# Mutating a minibinder against a DUF47 family protein

Target, a DUF47 family protein from Thermoprotei: MGAPTWSWIGKQIEQEVIEKAIKHMSKISEVAELSQKLMEALHQRNSEEVARTFRDVDHFEEEADNIKRDAFKELSEGFIHPIDREELIRLILTGDDIAAYLKGASRRATMANLKELDEEVLKYAVTMSSRISEATKLLREAISIMNTNPKKALELADKVERIEEEVDDIRADALARVFQFCDGSKPSACLISKEIIDSLENSADKCEDVADVIRSIALMHL

Starting binder: GHRRRRPRFTLEDFEEAVEIYLEMKRFDRDRGHDNRDHDDEDLQLLIMFYLRFFDDDHRRRRRR

Predicted structure:
């Protein structure tokens, strides 16, 4: 074991922040699973279950936000900083947006008159939310190993990119269906349907943005 | 020529959509600003529904 240096202290701080980032992404993945369950309840036209599940989404999104603030405070304080400090900050802030967009999609579902929504649009929402949940699990794994097994982290980031591409393709089909549905719908049902699909895609897009940050960190550890 | 057999909606239905639009933007502001907001597309939908209401209202008045 070599003598302590500023580089050694910076690596210890990096690992502590990575552990917080793992905890953060774990909570984001719980929000994603709950959002998927909420879209399933929406598809089943169960307004009570949508409302009940949204309270859980809201609560866990708040917990994720608290973890973000704690991690950001730790990165802001201290005399010695890890070499990838800026990327770790970006990781935490961008990751939090995943949960924010999932909460946004879930909140919009609570505003709907469920009888007025289109069956095929709701099927798309279930599929999109399911793929996003899978992406958050891959992100959590990638974060946990990006400093120790960067080549594997890059592979996981590539998988997340492919999921985002799939969700974007689904979004195109879903929006085409939404606009067909809107031709005969109440304006509110049309607007809510469009907004749910867009919010889910925005969450998937943020998953890809996090994957890009993971790539940057992983490349620093090759 | 396409048929105009779409279900009608009332002024109150349109006003509800505007209220929902405004509520969504309030929620978005509470989470901070995001450049991936699709405000232009939402406004286009609201304009489309406004124009459909005007066209439908015009036809009812002519049939009186």
């Amino acid at each position: 074991m070599g003598a302590p240096t500023w580089s050694w202290i910076g690596k210890q701080i990096e690992q502590e922040v990575i552990e917080k980032a793992i905890k953060h992404m774990s909570k984001i993945s719980e929000v994603a699973e709950l959002s998927q369950k909420l879209m399933e309840a929406l598809h089943q036209r169960n307004s009570e279950e949508v409302a009940r599940t949204f309270r859980d989404v809201d609560h866990f999104e708040e917990e994720a936000d608290n973890i973000k603030r704690d991690a950001f405070k730790e990165l802001s304080e201290g005399f010695i900083h890890p070499i990838d400090r800026e990327e770790l900050i970006r990781l935490i802030l961008t990751g939090d947006d995943i949960a924010a967009y999932l909460k946004g999609a879930s909140r919009r579902a609570t505003m709907a008159n469920l009888k007025e929504l289109d069956e095929e649009v709701l099927k798309y929402a279930v599929t999109m939310s399911s793929r996003i949940s899978e992406a958050t699990k891959l992100l959590r794994e990638a974060i946990s190993i990006m400093n120790t097994n960067p080549k594997k982290a890059l592979e996981l980031a590539d998988k997340v990119e492919r999921i985002e591409e799939e969700v974007d393709d689904i979004r195109a089909d879903a929006l085409a269906r939404v606009f067909q549905f809107c031709d005969g719908s109440k304006p509110s049902a049309c607007l809510i349907s469009k907004e749910i699909i867009d919010s889910l895609e925005n969450s998937a897009d943020k998953c890809e943005d996090v994957a890009d940050v993971i790539r940057s960190i992983a490349l620093m550890h090759l | 020529g396409h048929r105009r057999r779409r279900p009608r909606f009332t002024l109150e239905d349109f006003e509800e959509a505007v209220e929902i639009y405004l509520e969504m933007k309030r929620f978005d502001r509470d989470r901070g600003h995001d450049n991936r907001d699709h405000d232009d597309e939402d406004l286009q939908l609201l304009i489309m529904f406004y124009l459909r209401f005007f066209d439908d209202d015009h036809r009812r008045r002519r049939r009186r």

Every structure and binding effect described here is a computer prediction, not a measurement.

## 1. What does Glu23→Leu do to the binder?

Prediction: The mutation is predicted to be strongly harmful. Glu23, in the binder's first helix, rests against target Met111, but the leucine variant has no reliable bound structure. Leucine would ordinarily suit a methionine neighbour, so this contact does not explain the loss. The starting design remains the current lead.

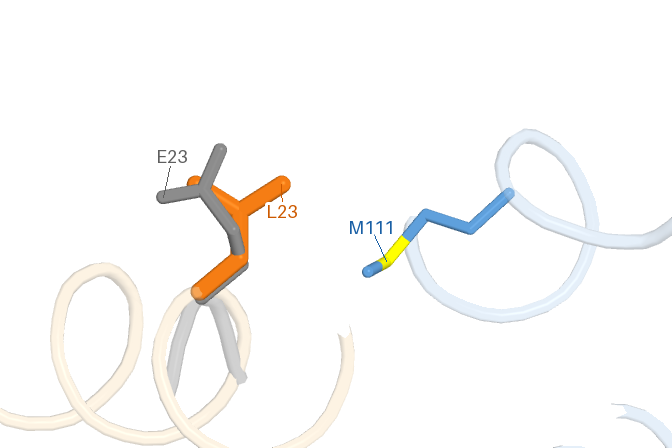
Glu23→Leu near target Met111, with the old side chain gray, the new one orange and target residues blue. In every panel, a dashed line is a polar contact in that particular model; the text follows the consensus of the predictions, so the two can differ.

## 2. How does Arg36→Lys fare?

Prediction: This swap is predicted to be harmless, though it brings no gain and is not kept. Neither side chain touches the target consistently from this spot in the second helix, and the positive charge is preserved.

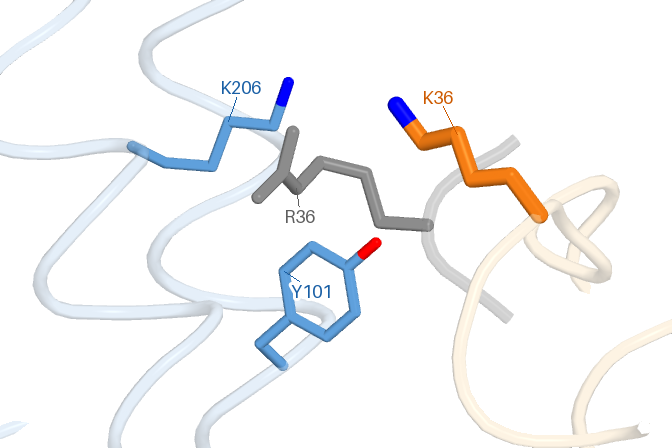
Arg36→Lys with target Tyr101 and Lys206, the old binder overlaid on the new pose.

## 3. What happens with Phe49→Leu?

Prediction: A strongly harmful effect is predicted, so the current lead stands. Phe49, in the second helix, lies against target Pro187 and Cys190. With leucine, the binder cannot be placed with confidence. A smaller side chain may cover this nonpolar patch less well than the flat ring.

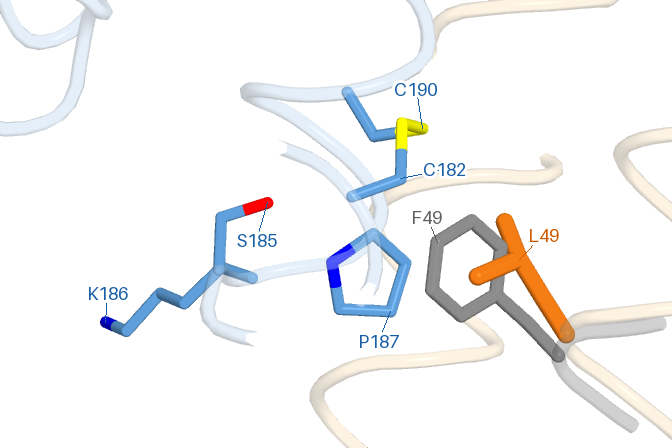
Phe49→Leu near target Pro187 and Cys190.

## 4. What comes of Phe9→Tyr + Phe27→Tyr + Asp28→Glu?

Prediction: Together these are predicted to be strongly harmful and are dropped. Tyr9 keeps the loop's contact with target Pro187. In the first helix, Tyr27 stays on target Arg107 and hydrogen-bonds to Lys103 but leaves Met111. Glu28 preserves the salt bridge to target Arg108 while bringing its negative charge near Glu195. Lost packing or repulsion could contribute, but no mutation is isolated.

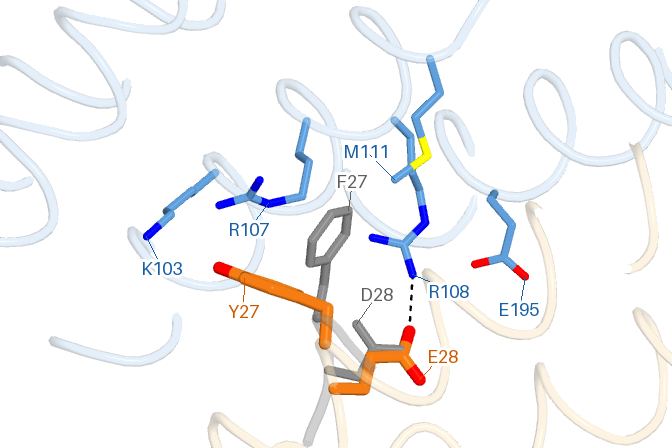
Phe27→Tyr + Asp28→Glu with target Lys103, Arg107, Arg108, Met111 and Glu195.

## 5. What is the effect of Phe49→Glu?

Prediction: Glutamate is predicted to be very harmful and is rejected. The ring's packing on target Pro187 and Cys190 gives way to an uncertain pose. A charge is a poor match for this nonpolar surface, and since leucine also fares badly, size or aromatic shape probably matters too.

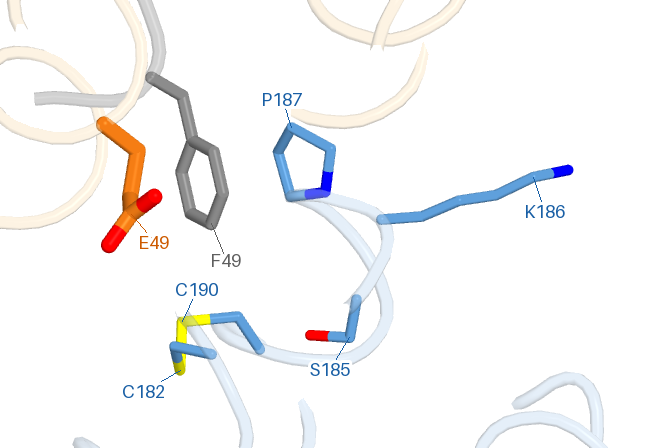
Phe49→Glu near target Pro187 and Cys190.

## 6. What does Asp13→Asn change?

Prediction: This mutation is predicted to be severely harmful and is discarded. Asp13, in the first helix, leans on target Lys186 and forms a salt bridge with it. Asparagine has a similar shape without the charge and yields no dependable complex, suggesting that negative charge helps position the starting design.

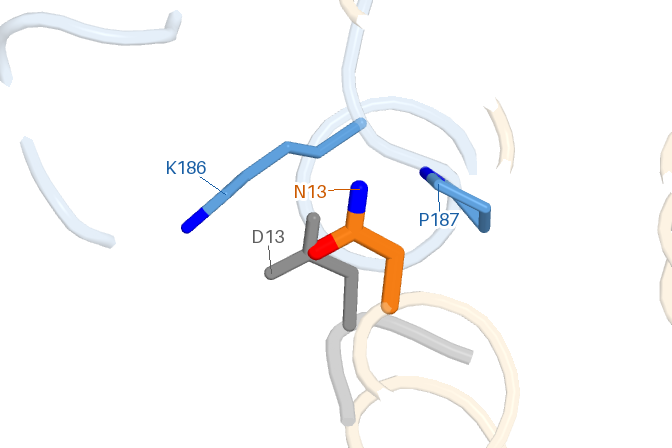
Asp13→Asn near target Lys186 and Pro187.

## 7. How does Ala17→Lys turn out?

Prediction: Lysine is predicted to be strongly harmful, leaving the current lead in place. Ala17 brings the first helix against target Pro187 and Ser188, whereas the variant has no convincing bound position. There may be too little room for a long side chain.

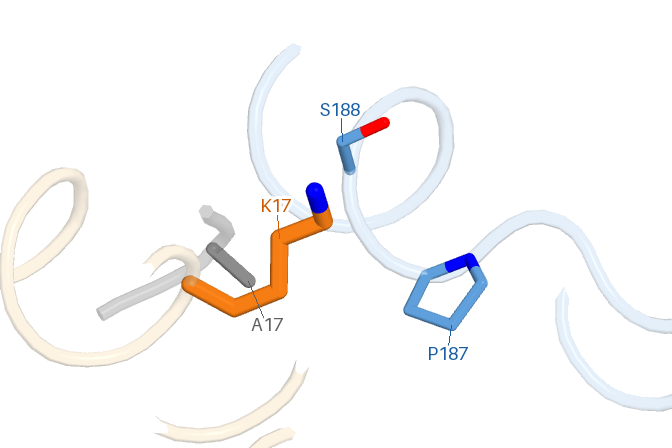
Ala17→Lys near target Pro187 and Ser188.

## 8. What follows from Arg52→Asn?

Prediction: The change is predicted to be harmful and is not kept. Arg52, in the second helix, forms a salt bridge with target Asp183; the short, neutral asparagine makes no lasting contact. Binder His33 picks up target Ala100, which apparently does not compensate.

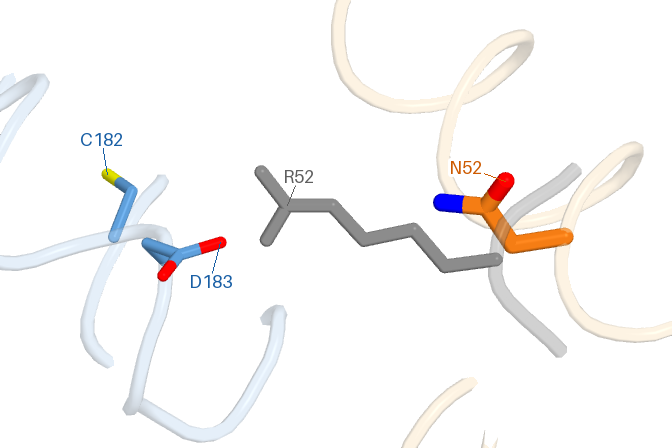
Arg52→Asn near target Cys182 and Asp183.

## 9. What does Asp34→Gln do?

Prediction: Glutamine is predicted to be harmless but no better, so the current lead stays. Asp34, in the loop between the helices, only grazes target Tyr101, and Gln34 has no regular partner. Binder Arg31 gains a salt bridge to target Asp65, and binder His33 a hydrogen bond to target Asp97, without net benefit.

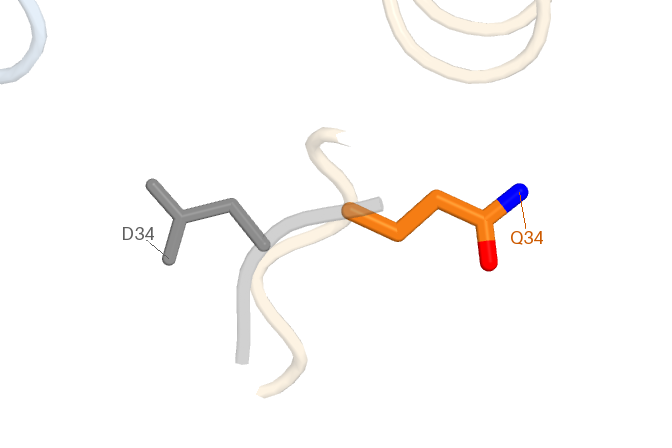
Asp34→Gln, with the old binder overlaid on the new pose and no target residue close enough to draw.

## 10. How does Met24→Asp + Phe27→Gln + Asp34→Tyr fare?

Prediction: The combination is predicted to be harmful and is set aside. Met24, in the first helix, spans target Arg108, Met111, Leu191 and Glu195. Aspartate pairs with Arg108 but loses Met111 and Leu191 and sits near the like-charged Glu195. Gln27 trades packing on target Arg107 and Met111 for a hydrogen bond to Arg108, while Tyr34 finds no stable partner. Binder Asp13 also releases target Lys186. The new polar bonds may not repay the lost nonpolar cover.

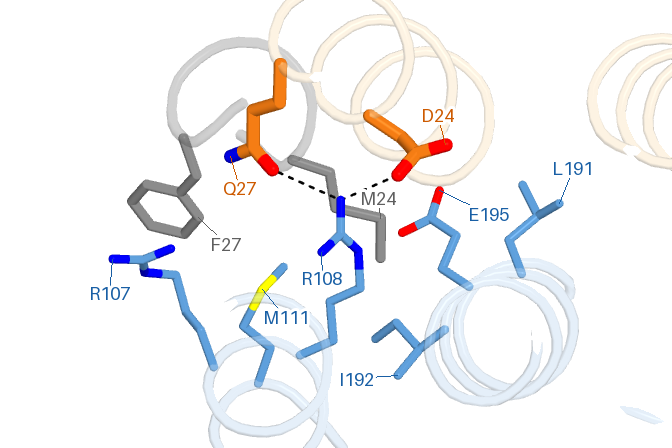
Met24→Asp + Phe27→Gln with target Arg107, Arg108, Met111, Leu191 and Glu195.

## 11. What happens with Arg31→Asn?

Prediction: This mutation is predicted to be helpful, and the variant becomes the current lead. Arg31, late in the first helix, touches target Ala100 but puts a positive charge beside Lys103. Asparagine hydrogen-bonds to that lysine instead, plausibly replacing repulsion with attraction. Binder Glu23 also gains a salt bridge to target Arg107, and binder Phe27 reaches target Phe54.

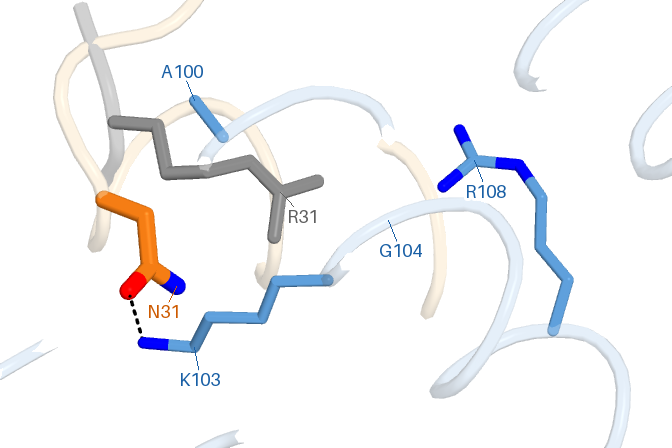
Arg31→Asn near target Ala100 and Lys103.

## 12. What comes of His33→Thr?

Prediction: Threonine is predicted to be helpful and joins Asn31 in the current lead. From the connecting loop, His33 touches target Ala100, while Thr33 reaches both Ala100 and Tyr101, perhaps because its compact, branched shape fits more closely. Binder Asn31 moves its hydrogen bond from target Lys103 to the Ala100 backbone, and binder Phe27 exchanges target Phe54 for Gly104.

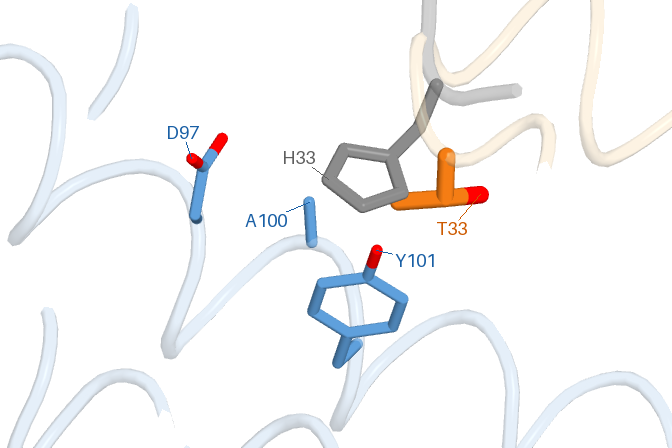
His33→Thr near target Asp97, Ala100 and Tyr101.

## 13. What is the effect of Asn31→Asp + Asp42→Tyr + Phe49→Leu?

Prediction: This set is predicted to be strongly harmful and is rejected. Asp31 gives up the hydrogen bond to target Ala100 for a salt bridge with Lys103. In the second helix, Tyr42 keeps target Leu191 but loses the Glu195 contact and the Lys194 salt bridge. Leu49 still touches target Pro187 and Cys190, while binder Asp13 loses target Lys186. Phe49→Leu is a suspect, given its earlier result alone, but the others may contribute.

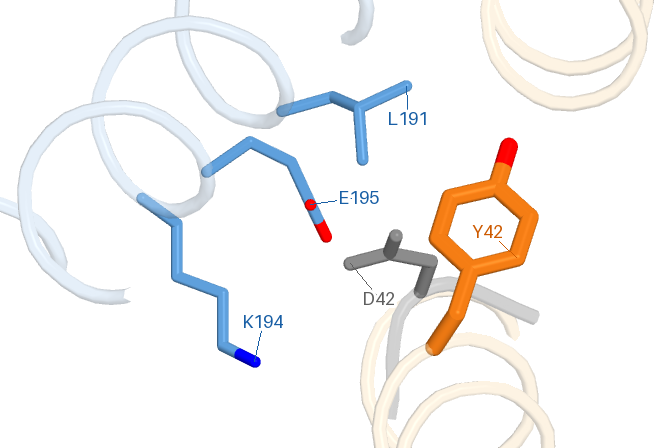
Asp42→Tyr near target Leu191, Lys194 and Glu195.

## 14. What does Ala17→Leu do?

Prediction: A strongly harmful effect is predicted, and alanine stays. Leucine keeps target Pro187 but swaps Ser188 for Leu191. Binder Tyr21 also reaches Leu191, while binder Asp13 parts from target Lys186. With both lysine and leucine faring badly, extra bulk probably disturbs how the helix sits.

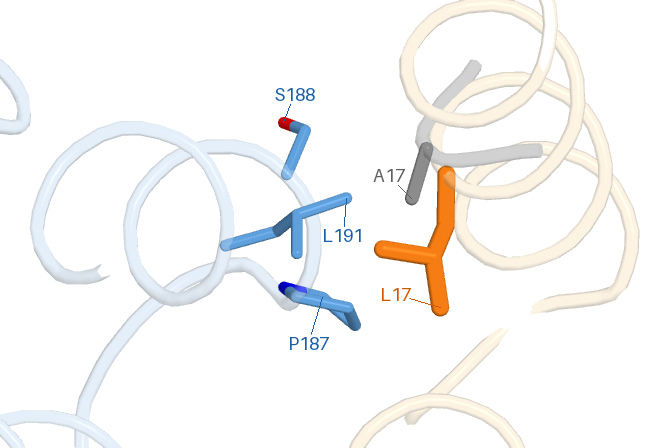
Ala17→Leu near target Pro187, Ser188 and Leu191.

## 15. How does Ile20→Val + Phe27→Ile + Arg52→Gln turn out?

Prediction: These mutations are predicted to be harmful together and are dropped. In the first helix, Val20 keeps target Ile192 and adds Met111, but Ile27 retains only Arg107 of the ring's partners, losing Lys103 and Gly104. Gln52 merely brushes target Asp183, with no salt bridge. The bonds from binder Glu23 to target Arg107 and binder Asn31 to target Ala100 also disappear. Losing the ring or the arginine could be responsible.

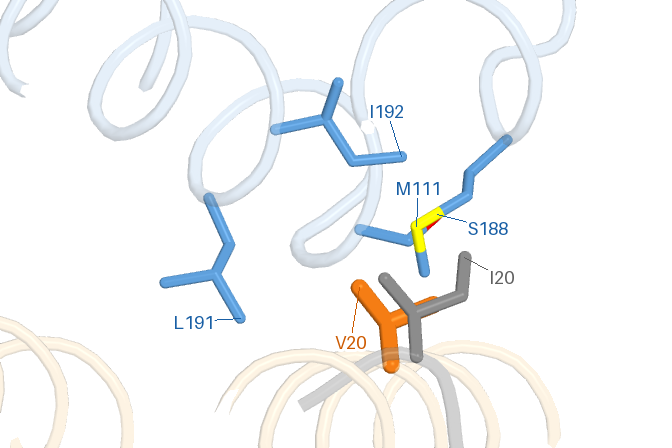
Ile20→Val near target Met111 and Ile192.

## 16. What follows from Pro7→Tyr + Met24→Ile + His38→Gln?

Prediction: The trio is predicted to be helpful, and all three enter the current lead. Pro7, in the N-terminal loop, touches target Gly184. Tyr7 covers Gly184, Ser185 and Lys186 and makes a backbone-to-backbone hydrogen bond with target Asp183, which proline, lacking an amide hydrogen, could not donate. Ile24 keeps target Arg108, Met111 and Glu195 but leaves Leu191 and Ile192. In the second helix, Gln38 retains target Asp198 and adds a hydrogen bond to Asn202 and a backbone one to Lys194. The added bonds may explain the gain, though no single mutation can be credited.

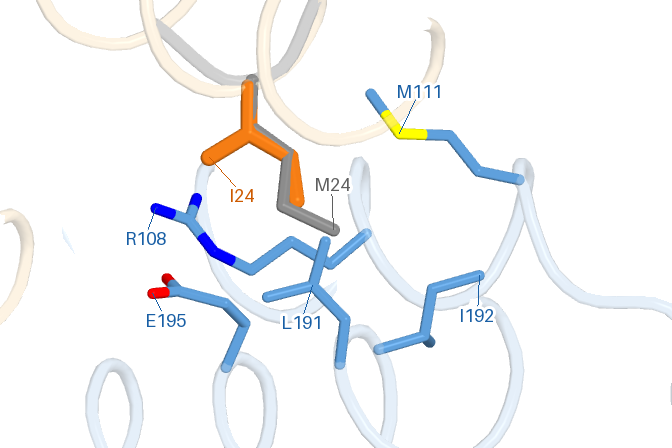
Met24→Ile with target Arg108, Met111, Leu191, Ile192 and Glu195.

## 17. What does Phe9→Val change?

Prediction: Valine is predicted to be harmless, with no advantage over the current lead, which stays. It still touches target Pro187, as binder Tyr7 and Asp13 now do, perhaps making up for its smaller size. Asp13 loses its salt bridge to target Lys186, so that bond appears dispensable in this variant.

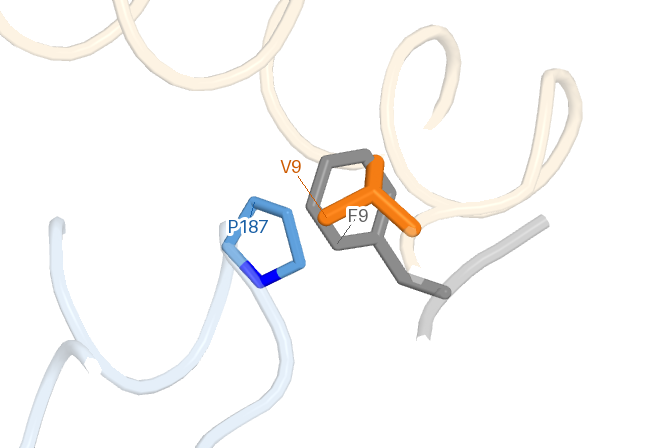
Phe9→Val near target Pro187.

## 18. How does Ala17→Leu + Asp42→Ile + Leu45→Met fare?

Prediction: The combination is predicted to be harmful and is not kept. Leu17 again trades target Ser188 for Leu191. Ile42 maintains packing on target Leu191 and Glu195 but cannot form a salt bridge with Lys194. Met45, in the second helix, keeps target Cys190 and Lys194 while exchanging Phe179 for Leu191. Binder Asp13 loses target Lys186, and binder Gln38 its backbone bond to target Lys194. Crowding at position 17 and lost charge pairing are both plausible causes.

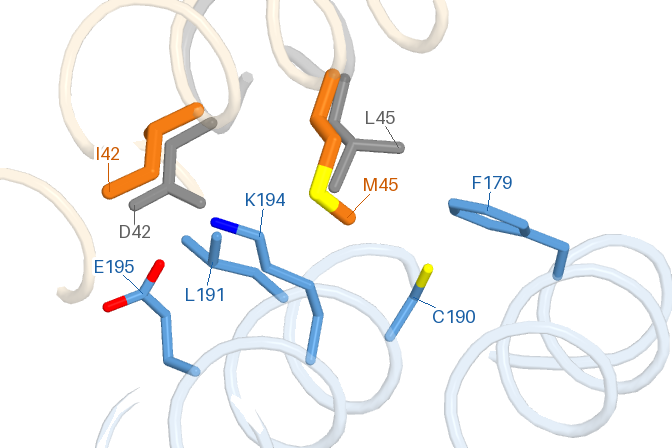
Asp42→Ile + Leu45→Met with target Phe179, Cys190, Leu191, Lys194 and Glu195.

## The best design

Variant 16 is the best overall, carrying Pro7→Tyr + Met24→Ile + Arg31→Asn + His33→Thr + His38→Gln. It is predicted to be a large improvement on the start, with a confidently modelled interface.

Final binder: GHRRRRYRFTLEDFEEAVEIYLEIKRFDRDNGTDNRDQDDEDLQLLIMFYLRFFDDDHRRRRRR

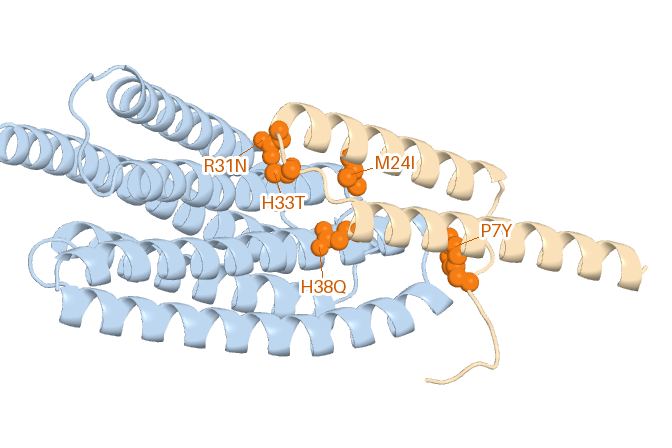
The final complex, with the target pale blue, the binder pale orange and side chains that differ from the start as orange spheres.

## What this target wants from a binder

Around target Pro187, the predictions favor a small residue at binder position 17 and phenylalanine at 49, which also covers target Cys190. Position 9 accepts either phenylalanine or valine. Binder Ile20, Ile24, Phe27 and Leu45 supply further nonpolar packing, on target Ile192, Met111, Arg107 and Phe179 respectively, though these positions are varied only in combinations.

The predictions also favor acidic binder residues facing the target's positive charges: Asp13 and Glu16 at Lys186, Glu23 at Arg107, Asp28 at Arg108, and Glu41 and Asp42 at Lys194. Single mutations support only Asp13 and Glu23. Binder Arg52 is preferred to asparagine, although its salt bridge is absent from the final model.

Near target Ala100, Tyr101 and Lys103, the favored binder residues are compact, neutral and polar: Asn31 and Thr33. Binder Tyr7 and Gln38 add hydrogen bonds, but are supported only as a group with Ile24.

The predictions advise against bulk at binder position 17, a smaller or charged residue at 49, removing the acids at 13 and 23, and placing a positive charge beside target Lys103.